# Fitting a minibinder to a streptococcal helical hairpin

How do you bind a helical surface that mixes aromatic rings and threonines with charged side chains? Covering nonpolar atoms releases ordered water, but burying a charge or hydroxyl is costly unless it finds a partner. Our target, a helical hairpin domain-containing protein from Streptococcus, poses this problem to an 83-residue minibinder.

Target sequence, possibly a single domain: MEERFNDKIESTHQELQRLDERLAYYHKIEGALLAIERMPENRLPATQLLDDLELPKDVMLADITQAIERFELERDALQEFFEDTLKTYTTYQEMKDHLKSREASTHKQETEEKSL

Starting binder: MSPEKRRRLERRLEDAKRMEDPGERIIAAINIMAEAVVESEDHEDEMERLFDLLFELMDGRELTEEELEEAVEIVEEAIEENS

Here is the predicted structure of the unmutated complex.
Amino acid sequence: MEERFNDKIESTHQELQRLDERLAYYHKIEGALLAIERMPENRLPATQLLDDLELPKDVMLADITQAIERFELERDALQEFFEDTLKTYTTYQEMKDHLKSREASTHKQETEEKSL
Amino acid sequence: MSPEKRRRLERRLEDAKRMEDPGERIIAAINIMAEAVVESEDHEDEMERLFDLLFELMDGRELTEEELEEAVEIVEEAIEENS
Repeated sequence: MEERFNDKIESTHQELQRLDERLAYYHKIEGALLAIERMPENRLPATQLLDDLELPKDVMLADITQAIERFELERDALQEFFEDTLKTYTTYQEMKDHLKSREASTHKQETEEKSL
Repeated sequence: MSPEKRRRLERRLEDAKRMEDPGERIIAAINIMAEAVVESEDHEDEMERLFDLLFELMDGRELTEEELEEAVEIVEEAIEENS
């Protein structure tokens, strides 16, 4: 069970990282679209960034904003579930360790009583 | 376990059955199970099964109604066996 839990922790951490990378990518697109619309002195570097990303010319800012919101919700939900799972597993492991500690203490006490 | 603790755990399990979110439901089942078997070593396989279901949810798989009912049955049996 511990090996499977560690594998799941690692795979979930990788998925959160992929979502963060995707969000960073979409934020770059959003910034470039805003610059083109609102900041003429930044228009050429922003157009170059969009060309380097090979995006369709008809990409709309509203679509990018909506995608960002969707991915943020997905990331937050996954993070919350991951934290709840980790807490649940850790609590169970602490209970098991406590039981082992009690058994060790009981065995040690019995041995000392017999050595009189 | 005391009759008071048994009734408390049974009430918590009934509340868990009403949860709409499968993740919350399996986590509640695991926590009830842990409390029911706190002084027993005999339930490790059942606890592993509950965690396996949770891990399936972490992989993005939807649990079947049969799997959700299995989780409830595991906890119900553990409560009965430790009463």

All structures and binding effects here are computed predictions, not experimental results. Each design applies its swaps to the running best, initially the starting binder. Swaps are always in the binder.

## Design 1: N31H + M58T

If we introduce N31H + M58T, what we will see is looser predicted binding. N31 only grazes target T88, while M58 rests against target K8, F81 and T85. The variant has no reliable pose. Threonine may be too short to replace methionine, though histidine could also contribute. We keep the starting binder.

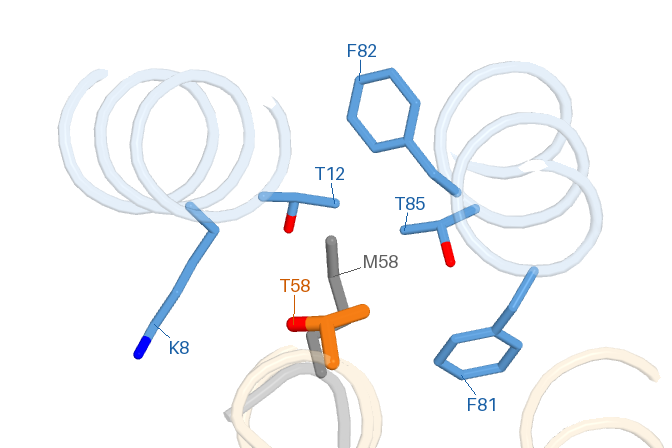
M58T beside target K8, F81 and T85, with the old side chain gray, the new one orange and target residues blue. Only one of the repeated predictions is pictured each time, with dashes for its possible hydrogen bonds; a bond that most other predictions lack is treated as absent in the text.

## Design 2: F51R + M58R

My guess, following the prediction, is that F51R + M58R greatly weakens binding. F51, on binder helix 3, lies against target M1, T88, Y89 and Y92. Both swaps bring charge to largely uncharged packing sites, a plausible reason why no convincing complex emerges.

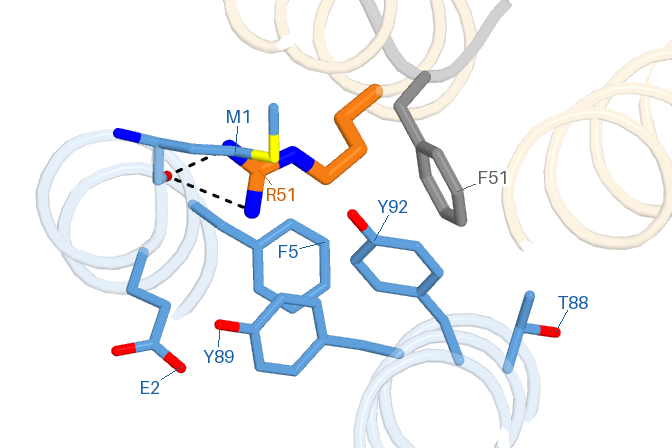
F51R among target M1, F5, Y89 and Y92.

## Design 3: H43Y + F55M

Per the model, H43Y + F55M probably boosts affinity for the target. Position 43 has no lasting target contact either way, and M55 meets target R4, F5 and K8 as phenylalanine does. Elsewhere, binder E41 gains target L99, F51 gains target F5 and M58 gains target I9, while L57 loses target F81. Flexible methionine may let its neighbors settle, but neither swap is isolated. This becomes the running best.

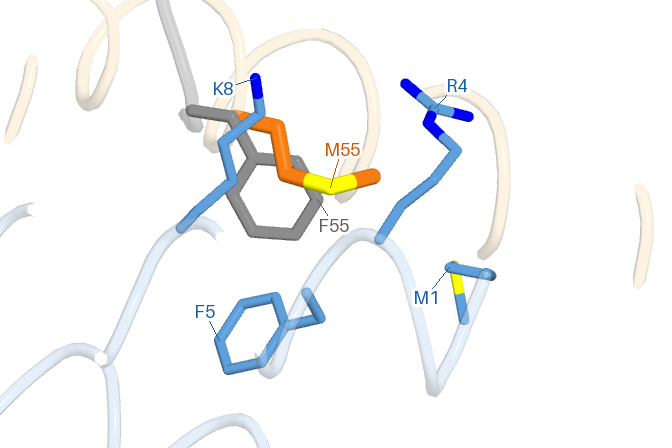
F55M beside target R4, F5 and K8.

## Design 4: E24K + L54T

Change: E24K + L54T. Predicted effect on the binder's hold: tighter. E24 has no stable contact, whereas K24 just reaches the oppositely charged target E80. The smaller T54 retains leucine's contacts with target F81 and T85. Binder I27 gains target T85, E48 pairs with target R4 and L57 regains target F81, although E41 leaves target L99. Charge matching, reduced bulk or both may help. We carry both swaps forward.

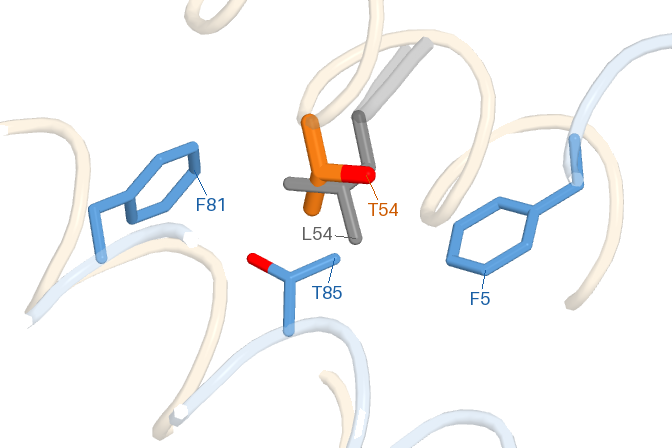
L54T beside target F5, F81 and T85.

## Design 5: I27Y + F51K

After I27Y + F51K, the predicted affinity is much lower. I27, on binder helix 2, covers target F81, D84 and T85, and F51 sits among the target's aromatic rings. The variant cannot be placed confidently. Tyrosine may crowd the first site, and lysine may bury a charge in the second.

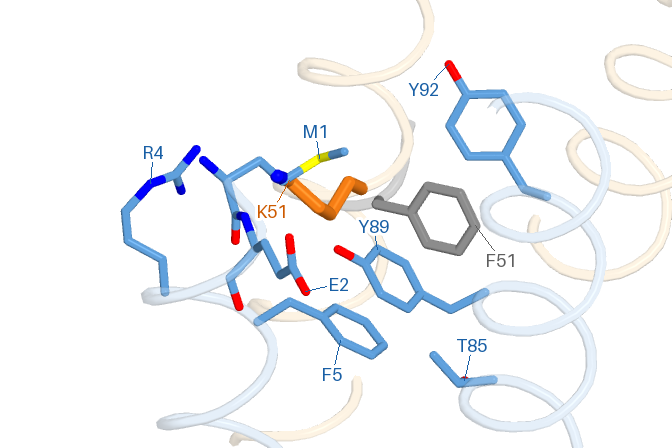
F51K laid onto the earlier pose, near target F5, Y89 and Y92.

## Design 6: M55R + M58R

If we introduce M55R + M58R, we can expect far looser binding. Both methionines touch target K8, and M55 also touches target R4. Arginines would plausibly repel these positive residues, though there is no dependable pose to confirm it.

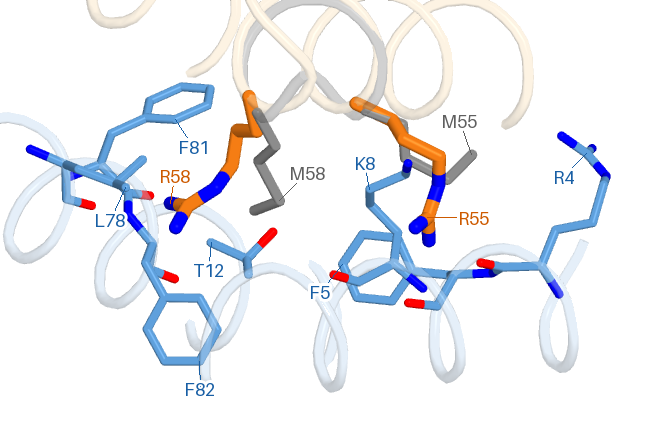
M55R + M58R laid onto the earlier pose, near target R4, K8 and F81.

## Design 7: V38P + F51L

My guess from the model is that V38P + F51L sharply weakens binding. V38, in a binder loop, touches target M95. Proline restricts the backbone there, while leucine removes the ring at 51. Either could matter, and the variant's placement is too uncertain to separate them.

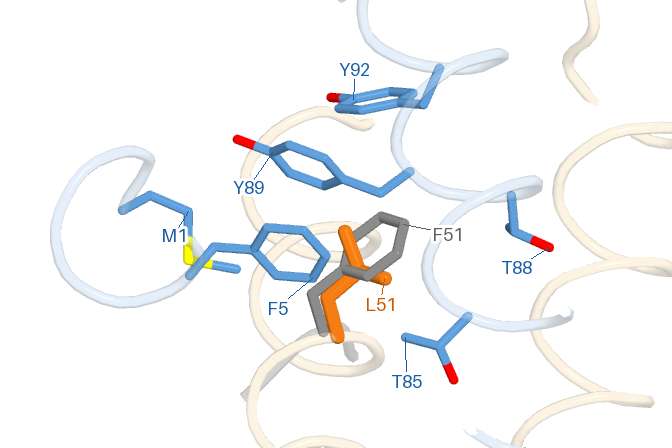
F51L beside target F5, T88, Y89 and Y92.

## Design 8: A34M + E39R

Per the model, A34M + E39R probably raises affinity. A34 scarcely reaches target M95, but M34 extends across target T91, Y92 and M95. R39 gives up glutamate's faint contacts with target L99 and R102, and binder V38 loses target M95. The added nonpolar packing is an attractive explanation, although the charge reversal may contribute. Both swaps enter the running best.

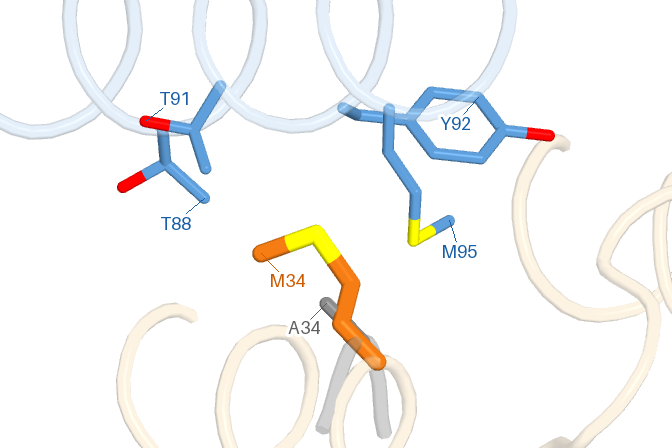
A34M beside target T91, Y92 and M95.

## Design 9: E48V + D59Y

Change: E48V + D59Y. Modelled effect on the hold: much looser. V48 still touches target M1 but loses the salt bridge to target R4. Y59 trades a salt bridge with target K8 for packing there and a hydrogen bond to target S11. Binder T54 and M58 also lose some packing. The new contacts apparently cannot repay these losses.

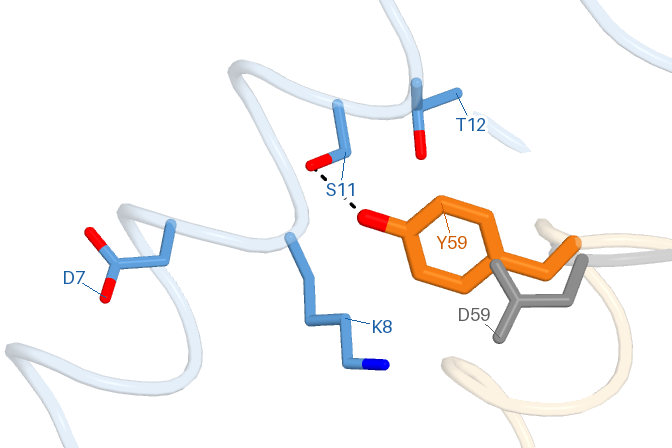
D59Y beside target K8 and S11.

## Design 10: F51Y + D59S

After F51Y + D59S, the computed affinity is lower. Y51 keeps most of the ring's packing and hydrogen-bonds to target T88 and the backbone of target T88 and Y89. S59 merely brushes target K8, losing the salt bridge. That loss, or the cost of stripping water from the new hydroxyl, may outweigh the added bonds.

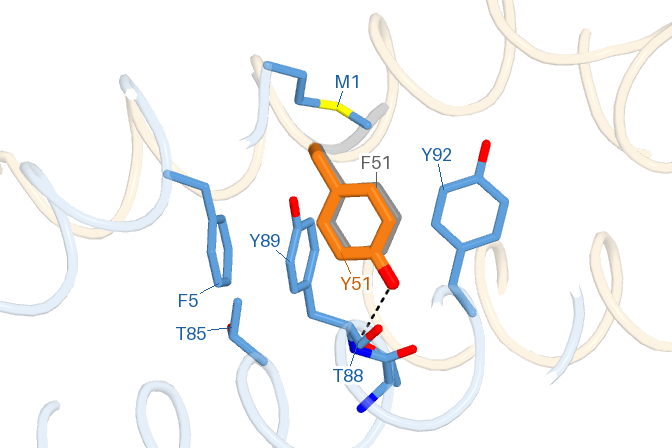
F51Y beside target T88, Y89 and Y92.

## Design 11: F51L + L57Y

If we introduce F51L + L57Y, the prediction is much looser binding. L51 retains target M1, Y89 and Y92 but loses target F5 and T88. Y57 touches target F81, just as leucine does. Incomplete filling at 51 seems the likelier cause, though the swaps come together.

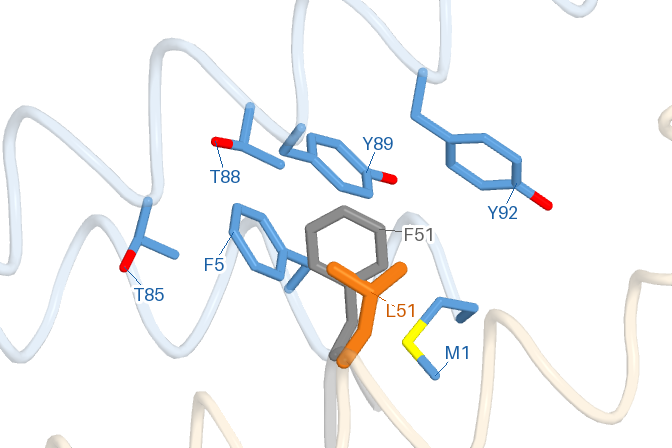
F51L among target M1, F5, T88 and Y92.

## Design 12: M34A + T54R

My guess, given the computed result, is that M34A + T54R weakens binding severely. Alanine lacks methionine's reach across target T91, Y92 and M95. Arginine brings bulk and charge to where T54 meets target F81 and T85. Both are plausible causes, but no trustworthy pose is available.

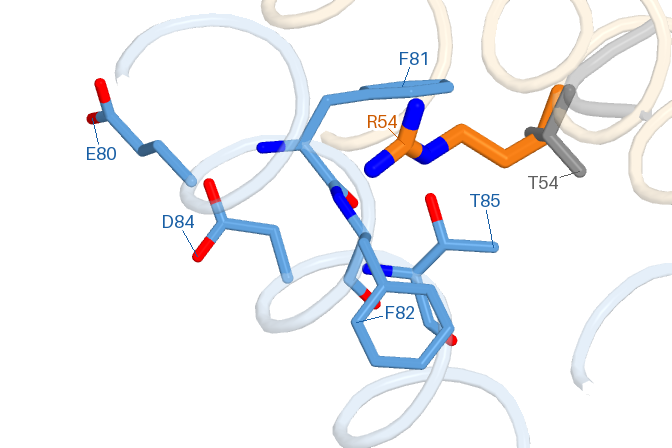
T54R laid onto the earlier pose, near target F81, D84 and T85.

## Design 13: S40E + T54Y

Per the model, S40E + T54Y probably lowers affinity a great deal. Position 40 exchanges light contacts with target M95, K96 and L99 for a hydrogen bond to target H98. Y54 leaves target F81 and meets target F5, T85 and T88. The binder shifts, gaining salt bridges but separating I27 from target F81 and T85, and I30 from target T88. The large ring may be displacing helix 2 from the target.

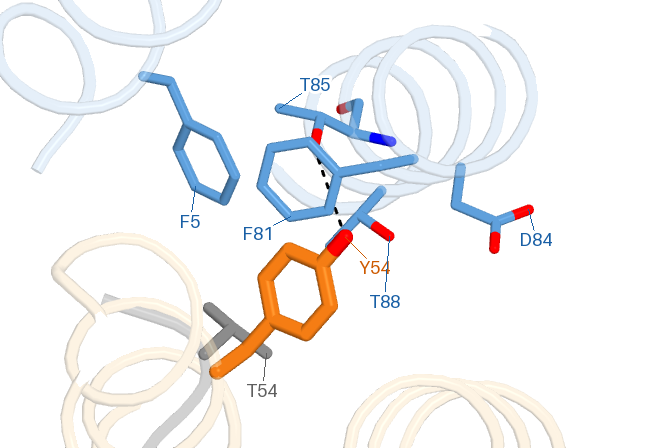
T54Y near target F5, F81, T85 and T88, with the old binder laid onto the new pose.

## Design 14: N31L + M55E

Change: N31L + M55E. Expected effect on the hold: looser. L31 makes fuller contact with target T88, and E55 adds a salt bridge to target R4 while still touching target F5 and K8. However, binder F51 loses target M1, and M58 loses target F82. A carboxylate beside an aromatic ring may cost more than its salt bridge returns.

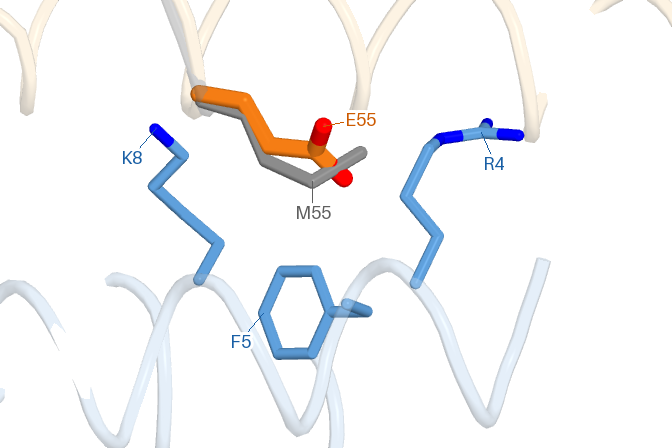
M55E beside target R4, F5 and K8.

## Design 15: K24E + F51H

After K24E + F51H, the modelled affinity is far lower. In the running best, K24 now forms a salt bridge with target E80, which glutamate should repel. Histidine is smaller and more polar than F51 and may suit its aromatic surroundings poorly. Without a credible pose, both explanations remain inferences.

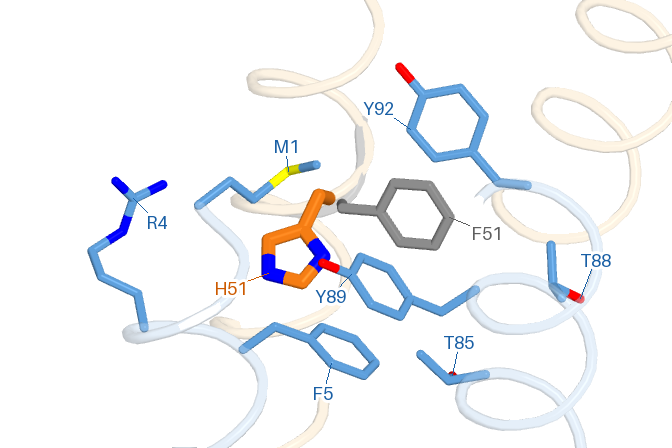
F51H laid onto the earlier pose, near target F5, Y89 and Y92.

## Design 16: S40L + L57M

If we introduce S40L + L57M, we see roughly steady predicted binding. L40 settles against target Y92, M95 and L99, where serine offers little contact, and M57 keeps target F81. The contacts do not explain why the extra packing brings no gain. Neither swap is kept.

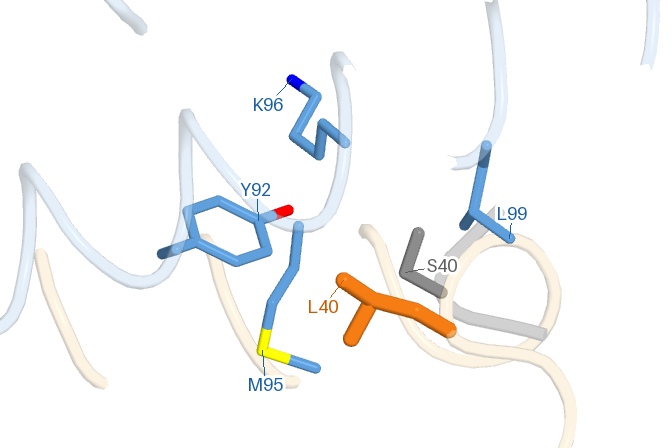
S40L beside target Y92, M95 and L99.

## Design 17: F51T + M58Y

My guess, based on the prediction, is that F51T + M58Y greatly weakens binding. M58 now fits among target K8, I9, T12, F81, F82 and T85. Rigid tyrosine may not follow that contour, and threonine probably underfills the space at 51. The variant's placement is unresolved.

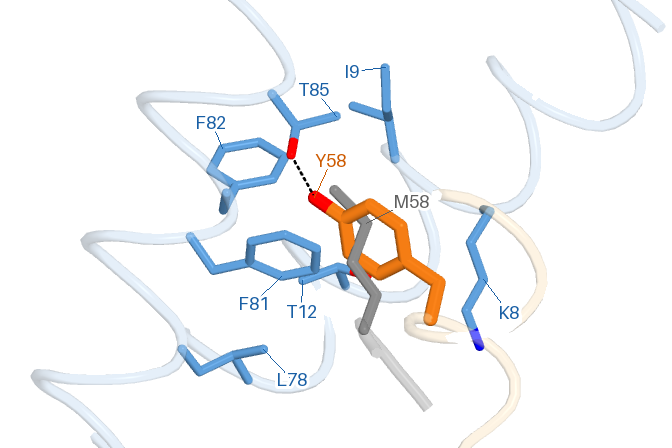
M58Y among target K8, I9, F81 and F82.

## Design 18: D21N + M55F

Per the model, D21N + M55F probably leaves affinity about unchanged. Loop position 21 has no persistent target contact, and either residue at 55 touches target F5 and K8. Binder F51 gains target T85 as T54 loses it, and M58 loses target I9. This result cautions against crediting methionine alone for design 3. The running best stands.

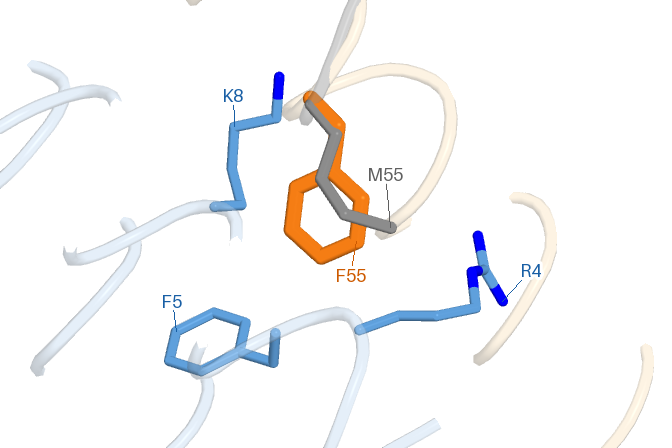
M55F beside target R4, F5 and K8.

## What this target wants

The overall best is design 8, which carries E24K + A34M + E39R + H43Y + L54T + F55M and is predicted to bind far better than the start.

Final binder: MSPEKRRRLERRLEDAKRMEDPGKRIIAAINIMMEAVVRSEDYEDEMERLFDLTMELMDGRELTEEELEEAVEIVEEAIEENS

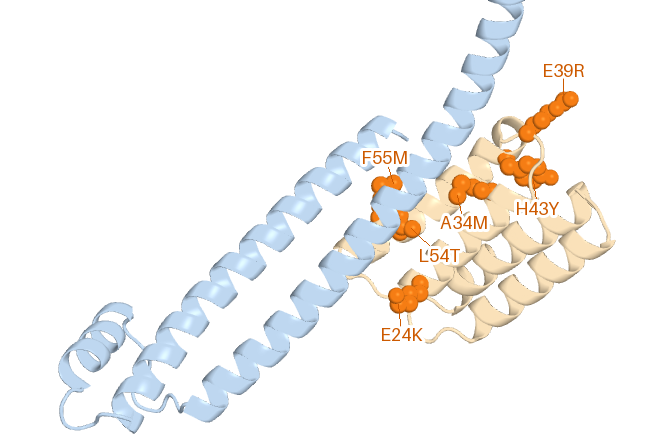
The whole final complex, with the target pale blue, the binder pale orange and side chains that differ from the start as orange spheres.

The predictions favor a largely nonpolar core on binder helices 2 and 3. Phenylalanine at 51 sits among target F5, Y89 and Y92, and flexible methionine at 58 reaches target I9, F81 and F82. Every design replacing either fares worse, though always with a second swap present. Binder I27, I30, M47 and L57 extend this core. The favored designs also have a long nonpolar side chain at 34, a compact one at 54, and methionine or phenylalanine at 55.

Around the core, the predictions favor complementary charges: binder K24 with target E80, E44 with target K96, E48 and D52 with target R4, and D59 with target K8. They argue against charges at 51, 54, 55 or 58, very bulky residues at 54, and trading the salt bridges at 48 and 59 for other contacts.